Engineer: The target is the MPN domain of UPF0758 protein Tbd_2588 from Thiobacillus denitrificans: ALSSPAAVRDYLRLILRDKEYEVFCCVFLNAQNRVIAVEELFRGTLTQTSVYPREIVKRALAHNAAAMILAHNHPSGVNEPSQADRSLTRRLAEALALVDIRVLDHFIIAGASALSFAEAGHL

The starting antibody Fv, numbered sequentially along each chain, is: VH: EVQLVESGGGLVQPGGSLRLSCAASGFTFSKRRMNWVRQAPGKGLEWVGQIRSKPNSYTTHYAESVKGRFTISRDDSKNSLYLQMNSLKTEDTAVYYCARSNLGVYNTIKYWGQGTTVTVSS VL: DIVMTQTPLSLSVTPGQPASISCKSSQSPLAKFISKFLNWVLQKPGQSPQRLIYELSKRDSGVPDRFSGSGSGTDFTLKISRVEAEDVGVYYCMQTVADPTFGQGTKLEIK

The two are predicted to dock like this:
């Protein structure tokens, strides 16, 4: 089951590691931080103009989420967030905070590895 | 200035019911998640439950010790938070605080009322 | 539920001396996220609780810089570099990464 951060990370690695293109996923959590849904919301290069906070907020509210984990992959295998990745994450976290939804982490899946924004100090 | 004023406390017998109120002012009440926190005599703080704002469908969550017996509600038009307590036990004796969560990336609880005392004894 | 355990539960300190309070969270799927949601709350005698520290180490407005919060993983610490008479009260750690929970409290007294 997807009931822990490690299980969520491992699941995200499984579904994202072999994609040949960037995919942006959201994990929606309830107030007890149990997973209530996982959605793939965007395919393609992540930029501020390709992932819209309004749509993420709409999906989070539709699930009655209390918290979220974000994820995307780097097909290149680069295990570092770009400046665009960092900027997008900040913008989403700020937007979701206005409606009382927490972003707990953002994972970058690069091959067999997964970088955590929270552990790396980017959150 | 943020103010939270609890009322409705009193003496009640085990198995009884009581309804607490919290009057809020100094902020946009309808946008804020609200909490009840209690403190038994000589004991520490214990979170009781919360109710979220309208965009989050007013969802509620409760500590296991009160689940099924306590109900949190709110009336945004009156800037009021409520706690309906049923099937009261002596263990529910405490000062009950109304507390406001802050919005933000890393949410927290910053503002507290003065508390109202509930005594459950025969 | 995430259980927060404080030590010591009582602390008696000579004015001017340092004080340190430990708070440990239970093992939890959420343990790696707790630090940014770790708060310290003070309840002075006869008063309502007031927040001192939020986001692990950020002091609230008006809180003297002799108070500092730190920690990582499941282990957190509140330090007072020089205790003053006004610091008496009960200190609680509180996590808000999930439904909030508090430590048992640490009563600070002056010798």
């Amino acid at each position: 089951a997807l009931s822990s951060p490690a299980a969520v990370r491992d699941y995200l690695r499984l579904i994202l590691r072999d994609k040949e293109y960037e995919v942006f996923c959201c994990v929606f959590l309830n107030a007890q931080n149990r997973v209530i849904a996982v959605e793939e919301l965007f395919r393609g290069t992540l930029t501020q103009t390709s992932v819209y906070p309004r749509e993420i907020v709409k999906r989070a509210l539709a699930h009655n989420a209390a918290a979220m984990i974000l994820a995307h992959n780097h097909p290149s295998g680069v295990n570092e967030p770009s400046q665009a990745d960092r900027s997008l994450t900040r913008r989403l976290a700020e937007a979701l905070a206005l409606v009382d939804i927490r972003v707990l982490d953002h994972f970058i899946i690069a091959g067999a590895s997964a970088l955590s924004f929270a552990e790396a100090g980017h959150l | 200035e943020v103010q939270l004023v609890e009322s409705g406390g009193g003496l009640v017998q085990p198995g009884g019911s009581l309804r607490l109120s919290c009057a809020a002012s100094g902020f946009t009440f309808s946008k804020r998640r609200m909490n009840w926190v209690r403190q038994a005599p000589g004991k520490g703080l214990e979170w009781v439950g919360q109710i979220r704002s309208k965009p989050n469908s007013y969802t509620t969550h409760y500590a296991e010790s009160v689940k099924g017996r306590f109900t949190i509600s709110r009336d945004d038009s009156k800037n009021s938070l409520y706690l309906q307590m049923n099937s009261l036990k002596t263990e529910d004796t405490a000062v009950y605080y109304c507390a406001r969560s802050n919005l933000g990336v890393y949410n927290t609880i910053k503002y507290w009322g003065q508390g109202t005392t509930v005594t459950v004894s025969s | 539920d995430i259980v927060m355990t404080q030590t010591p539960l009582s602390l008696s300190v000579t004015p001017g001396q340092p004080a340190s309070i430990s708070c440990k969270s239970s093992q939890s799927p959420l343990a790696k996220f707790i630090s940014k949601f770790l708060n310290w709350v003070l309840q002075k005698p006869g008063q309502s609780p007031q927040r001192l520290i939020y986001e692990l180490s950020k002091r609230d407005s008006g809180v003297p810089d002799r108070f500092s919060g730190s920690g990582s993983g499941t282990d957190f610490t509140l330090k007072i570099s020089r205790v003053e008479a006004e610091d008496v009260g009960v200190y609680y750690c509180m996590q808000t990464v999930a439904d909030p929970t508090f430590g048992q409290g640490t009563k600070l007294e002056i010798k």

Analyst: All structures and binding outcomes here are computer predictions, not measurements.

Engineer: The first candidate changes VH serine 101 to asparagine and VL phenylalanine 33 to tyrosine. What happens?

Analyst: VH Ser101 has no stable target contact, while VL Phe33 rests against target Pro5, Leu104, Asp105 and Ala118. The pair is expected to enhance affinity greatly and becomes the incumbent, the design that further mutations build on. The tyrosine keeps those contacts and hydrogen-bonds to target Asp105. VH Asn107 also trades packing against target Arg102 for a hydrogen bond to target Asp100. A ring with a hydroxyl plausibly suits a nonpolar patch containing a carboxylate, though either mutation could contribute.

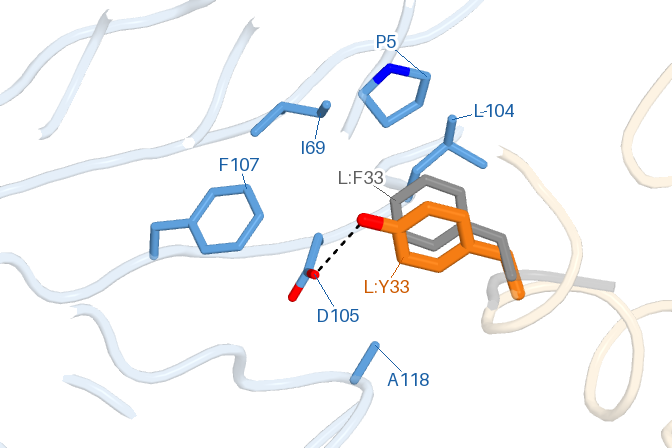
VL phenylalanine 33 to tyrosine near target Pro5, Leu104 and Asp105, with the old side chain gray, the new one orange and target residues blue. Here and below, any dashes link polar atoms that lie close in one sampled model; some don't hold up in repeat predictions, and the text doesn't count them.

Engineer: What about VH serine 57 to leucine with VH valine 105 to lysine?

Analyst: The serine grazes target Asn64, and the valine sits against Ala93 and Glu94 in a target helix. This candidate is expected to reduce affinity sharply. No reliable bound arrangement emerges, so contacts cannot explain the loss.

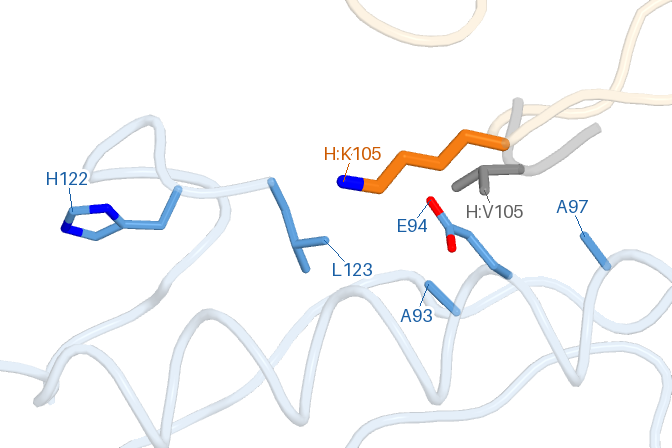
VH valine 105 to lysine, overlaid on the incumbent's pose near target Ala93 and Glu94.

Engineer: And VL tyrosine 33 to arginine with VL phenylalanine 37 to isoleucine?

Analyst: Both rings contact target Leu104. The tyrosine also bonds to target Asp105, and the phenylalanine meets target Arg102. A large reduction in affinity is expected. The binding geometry is unresolved, but removing both rings may strip away useful packing.

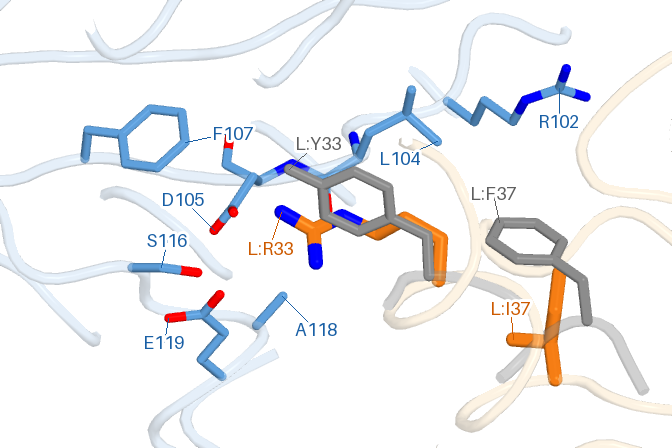
VL tyrosine 33 to arginine and phenylalanine 37 to isoleucine, overlaid on the incumbent's pose near target Arg102, Leu104 and Asp105.

Engineer: Suppose we change VH valine 105 to arginine and VL alanine 98 to tryptophan.

Analyst: The valine lies against target Ala93 and Glu94, while the alanine brushes target Asn33 and Arg102. These mutations are expected to reduce affinity greatly. The complex is too uncertain to read, though both replacements are much larger and might crowd the interface.

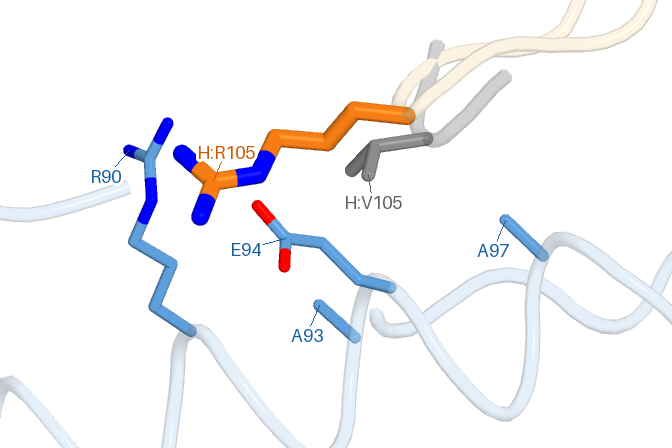
VH valine 105 to arginine, superimposed on the incumbent's pose near target Arg90, Ala93 and Glu94.

Engineer: How do VH asparagine 56 to threonine and VL proline 29 to threonine fare?

Analyst: The asparagine hydrogen-bonds to the backbone of target Val99, and the proline contacts target Ser4 and Pro5. The pair is expected to reduce affinity. VH Thr56 loses that bond, perhaps for lack of reach, and VL Thr29 keeps only target Ser4. VH Asn107 also loses its bond to target Asp100, and a new one between VL Asp99 and target Gln32 apparently cannot compensate.

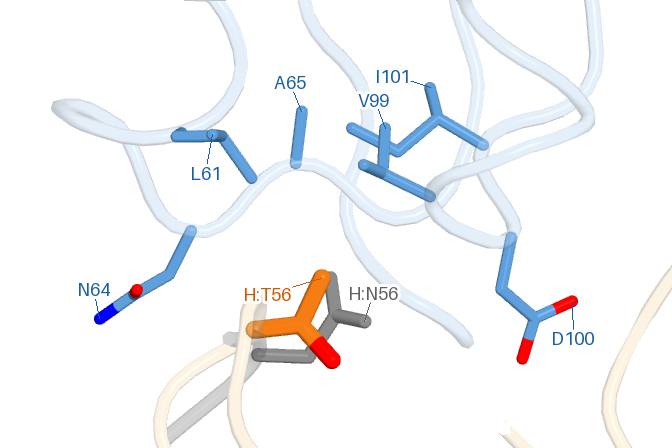
VH asparagine 56 to threonine beside target Leu61, Asn64 and Val99.

Engineer: What follows from VH arginine 52 to tryptophan plus VH asparagine 56 to phenylalanine?

Analyst: The arginine contacts target Ala66 and holds target Asp100 through a salt bridge and a hydrogen bond to its backbone. The asparagine bonds to neighboring target Val99. Expected affinity is greatly reduced. There is no dependable pose, but these aromatic groups probably cannot reproduce the polar grip on this loop.

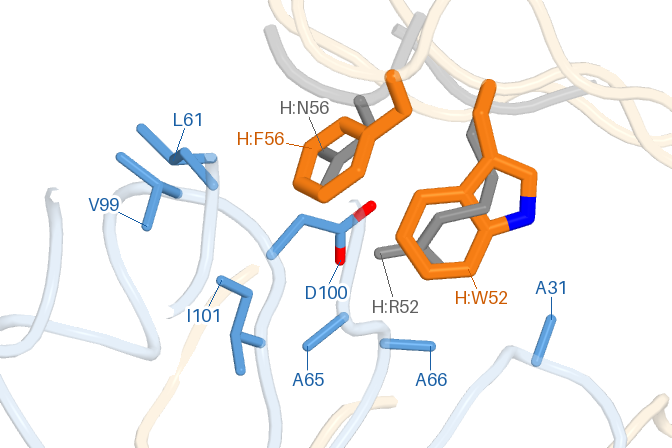
VH arginine 52 to tryptophan and asparagine 56 to phenylalanine near target Ala66, Val99 and Asp100.

Engineer: And VH arginine 52 to valine with VH valine 105 to lysine?

Analyst: The arginine pairs with target Asp100, and the original valine meets target Ala93 and Glu94. This is expected to reduce affinity substantially. VH Val52 makes no lasting contact, while VH Lys105 keeps only target Ala93, forming no salt bridge with target Glu94. Losing the arginine's charge pairing is a plausible cause, although the lysine may share responsibility.

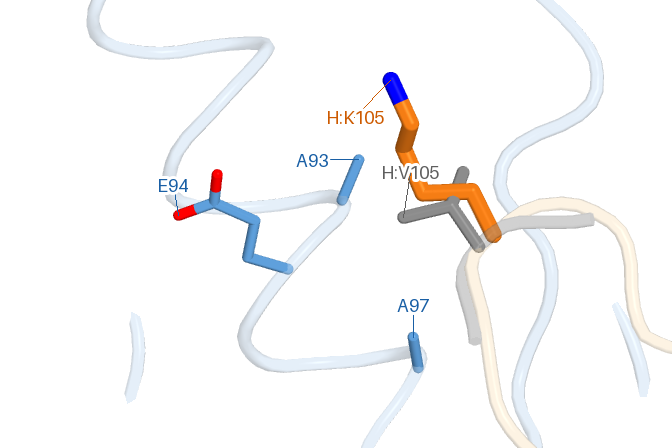
VH valine 105 to lysine beside target Ala93, Glu94 and Ala97.

Engineer: What about VH proline 55 to leucine and VL valine 97 to leucine?

Analyst: The proline skims target Leu61, and the valine's backbone hydrogen-bonds to target Asn33 and Arg102. This candidate is expected to enhance affinity, and both mutations join the incumbent. VH Leu55 lightly touches target Leu61 and Val99, while VL Leu97 preserves the backbone bonds. Extra nonpolar contact may help, but such small changes do not clearly explain the gain.

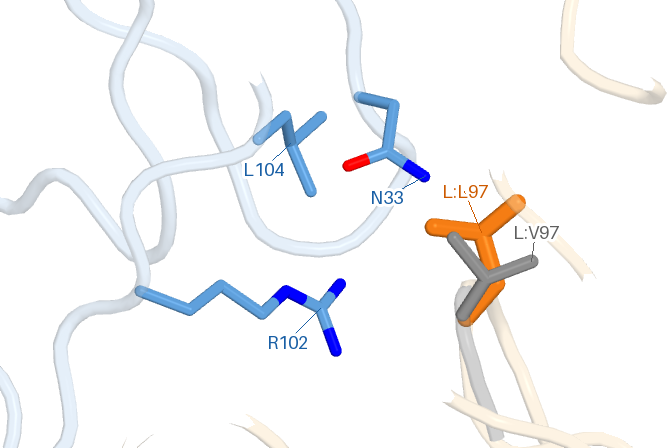
VL valine 97 to leucine near target Asn33, Arg102 and Leu104.

Engineer: How about VH valine 105 to glycine with VL leucine 97 to tyrosine?

Analyst: The valine rests on target Ala93 and Glu94, and the leucine's backbone bonds to target Asn33 and Arg102. A steep reduction in affinity is expected, with no trustworthy placement on the target. Glycine may sacrifice packing and loosen its loop, while tyrosine's bulk could displace the bonded backbone.

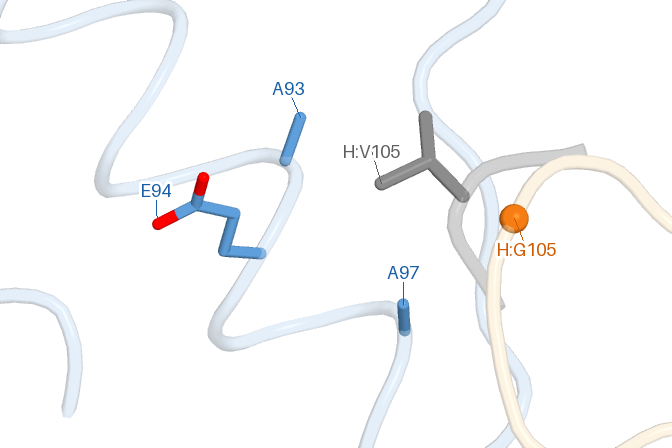
VH valine 105 to glycine, overlaid on the incumbent's pose near target Ala93, Glu94 and Ala97.

Engineer: What do VH arginine 33 to phenylalanine and VH leucine 103 to aspartate do?

Analyst: Both original residues press against target Asp100, the arginine forming a salt bridge. The mutations are expected to reduce affinity greatly. New contacts cannot be assigned, but removing a positive charge and adding a negative one beside that carboxylate is probably unfavorable.

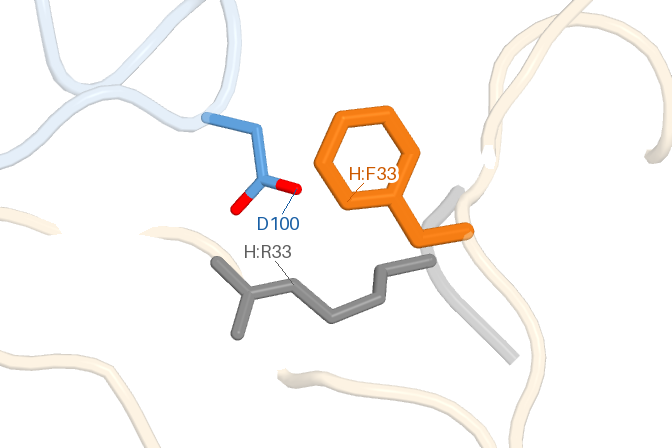
VH arginine 33 to phenylalanine, superimposed on the incumbent's pose beside target Asp100.

Engineer: And VH arginine 33 to asparagine with VH valine 105 to glutamine?

Analyst: The arginine pairs with target Asp100, and the valine contacts target Ala93 and Glu94. Here too, a large reduction in affinity is expected. VH Asn33 still touches target Asp100 but lacks the salt bridge, and VH Gln105 finds no stable partner. VH Arg52 loses its bridge as well, and VH Leu103 shifts to target Leu98, suggesting that the contacts around the aspartate depend on one another.

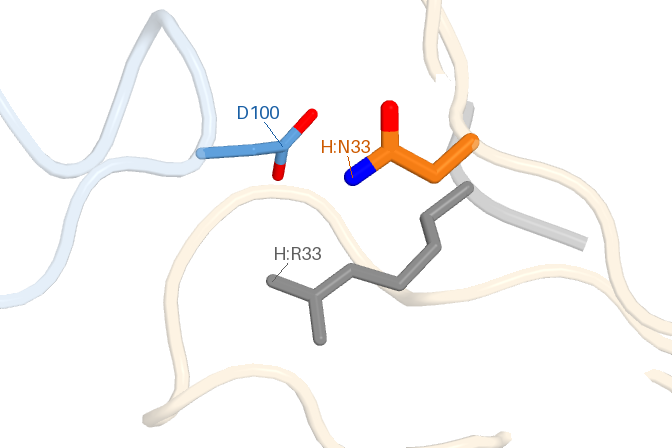
VH arginine 33 to asparagine beside target Asp100.

Engineer: Suppose we change VH asparagine 107 to threonine and VL tyrosine 33 to phenylalanine.

Analyst: The asparagine hydrogen-bonds to target Asp100, and the tyrosine to target Asp105. The pair is expected to reduce affinity. VH Thr107 only grazes its partner, while VL Phe33 keeps the ring's packing without the bond. That suggests these hydrogen bonds matter, without showing which matters more.

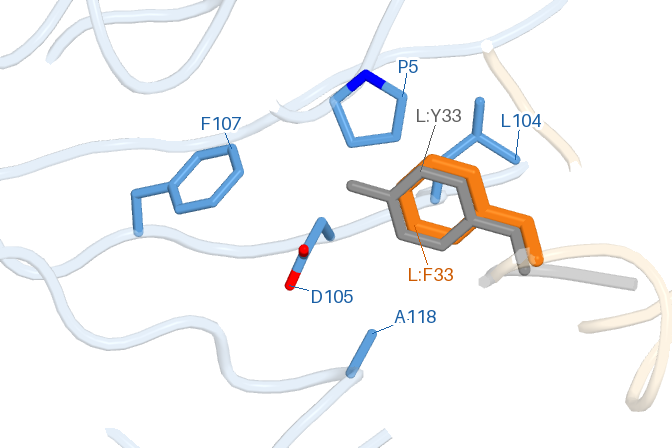
VL tyrosine 33 to phenylalanine among target Pro5, Leu104, Asp105 and Ala118.

Engineer: What about VH leucine 103 to histidine and VH glycine 104 to tyrosine?

Analyst: The leucine lies against target Asp100, and the glycine brushes target Ala97. Reduced affinity is expected. VH His103 contacts target Leu98 instead, and VH Tyr104 still only skims target Ala97. The added bulk seems to offer little in return for the lost packing.

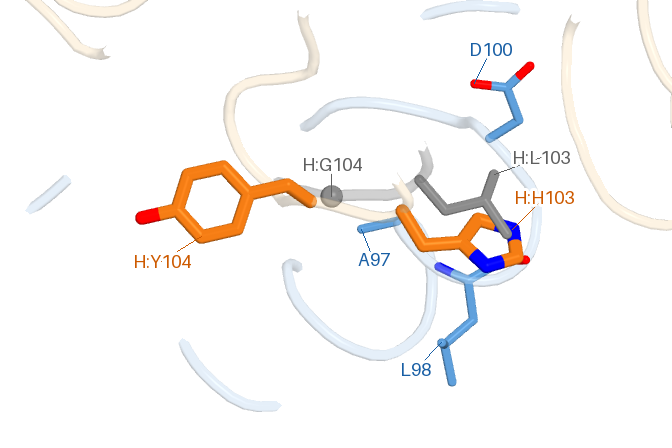
VH leucine 103 to histidine and glycine 104 to tyrosine near target Ala97, Leu98 and Asp100.

Engineer: How do VL tyrosine 33 to threonine and VL alanine 98 to methionine fare?

Analyst: The tyrosine covers target Pro5, Leu104, Asp105 and Ala118, while the alanine lightly meets target Ala31, Asn33 and Arg102. This is expected to reduce affinity sharply. The pose is uncertain, but threonine is probably too short to span the ring's patch, and methionine may lack room.

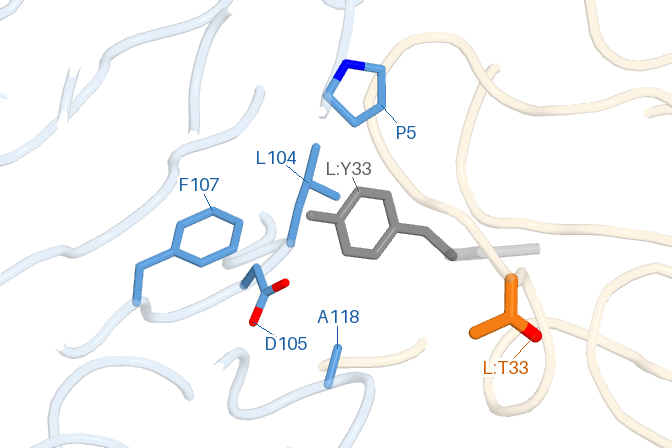
VL tyrosine 33 to threonine near target Pro5, Leu104, Asp105 and Ala118.

Engineer: And VH arginine 33 to leucine with VL tyrosine 33 to arginine?

Analyst: The VH arginine forms a salt bridge with target Asp100, and the VL tyrosine bonds to target Asp105. The candidate is expected to reduce affinity. VL Arg33 pairs with target Asp105 but loses packing against target Pro5 and Leu104 and approaches the like-charged target Arg9. Both original bridges to target Asp100 disappear, though VH Arg32 supplies a new one. The replacement charge pairs may soften the loss.

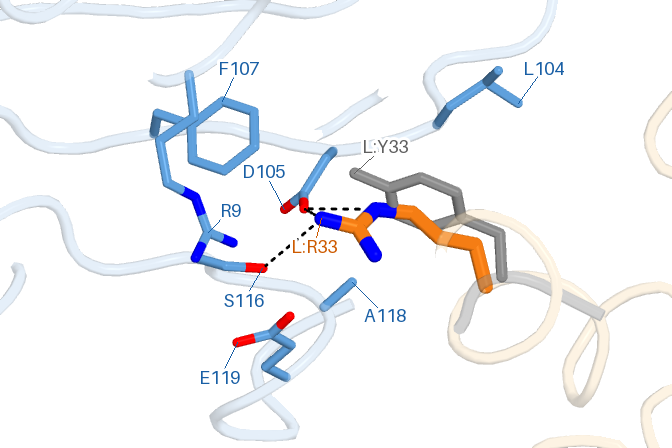
VL tyrosine 33 to arginine near target Arg9, Asp105 and Ala118.

Engineer: What happens with VH tyrosine 106 to histidine and VH threonine 108 to asparagine?

Analyst: The tyrosine just reaches target Leu123, and the threonine has no consistent contact. Affinity is expected to stay about the same, so the incumbent remains. The histidine keeps that faint touch and the asparagine gains none, suggesting that both positions are peripheral.

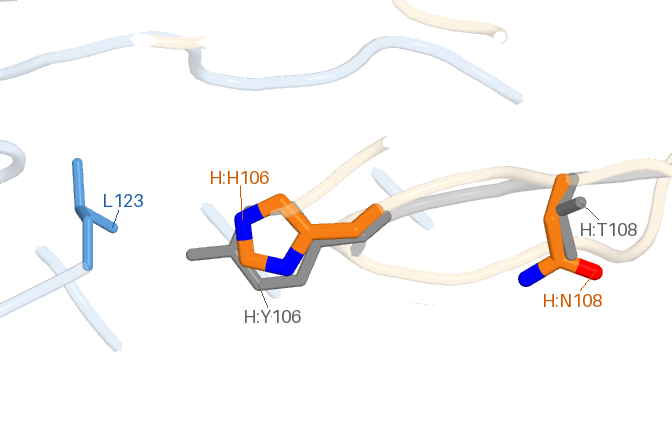
VH tyrosine 106 to histidine and threonine 108 to asparagine, shown with target Leu123.

Engineer: Which design comes out best overall?

Analyst: It carries VH serine 101 to asparagine, VH proline 55 to leucine, VL phenylalanine 33 to tyrosine and VL valine 97 to leucine. Together they are expected to enhance affinity greatly over the start, with moderate confidence in the modelled interface. Its sequence is: VH: EVQLVESGGGLVQPGGSLRLSCAASGFTFSKRRMNWVRQAPGKGLEWVGQIRSKLNSYTTHYAESVKGRFTISRDDSKNSLYLQMNSLKTEDTAVYYCARNNLGVYNTIKYWGQGTTVTVSS VL: DIVMTQTPLSLSVTPGQPASISCKSSQSPLAKYISKFLNWVLQKPGQSPQRLIYELSKRDSGVPDRFSGSGSGTDFTLKISRVEAEDVGVYYCMQTLADPTFGQGTKLEIK

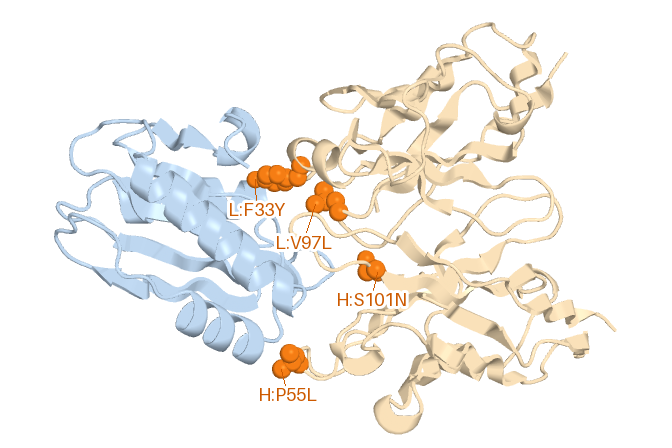
The whole final complex, with the target pale blue, the binder pale orange and side chains that differ from the start as orange spheres.

Engineer: What does this target want from a binder?

Analyst: The mutations come in pairs, so individual preferences are inferences. The predictions favor surrounding target Asp100 with positive charge from VH Arg33 and Arg52, nonpolar packing from VH Leu103 and a hydrogen bond from VH Asn107, while the amide of VH Asn56 holds the adjacent backbone. Around target Leu104 they favor the rings of VL Tyr33 and Phe37, with the hydroxyl reaching target Asp105. Compact, nonpolar VH Val105 suits the target helix, and leucines at VH 55 and VL 97 are favored together, with the latter's backbone bonds intact. The predictions argue against removing those arginines or rings, adding an acid beside target Asp100, enlarging VL Ala98, or putting glycine or long polar side chains at VH 105.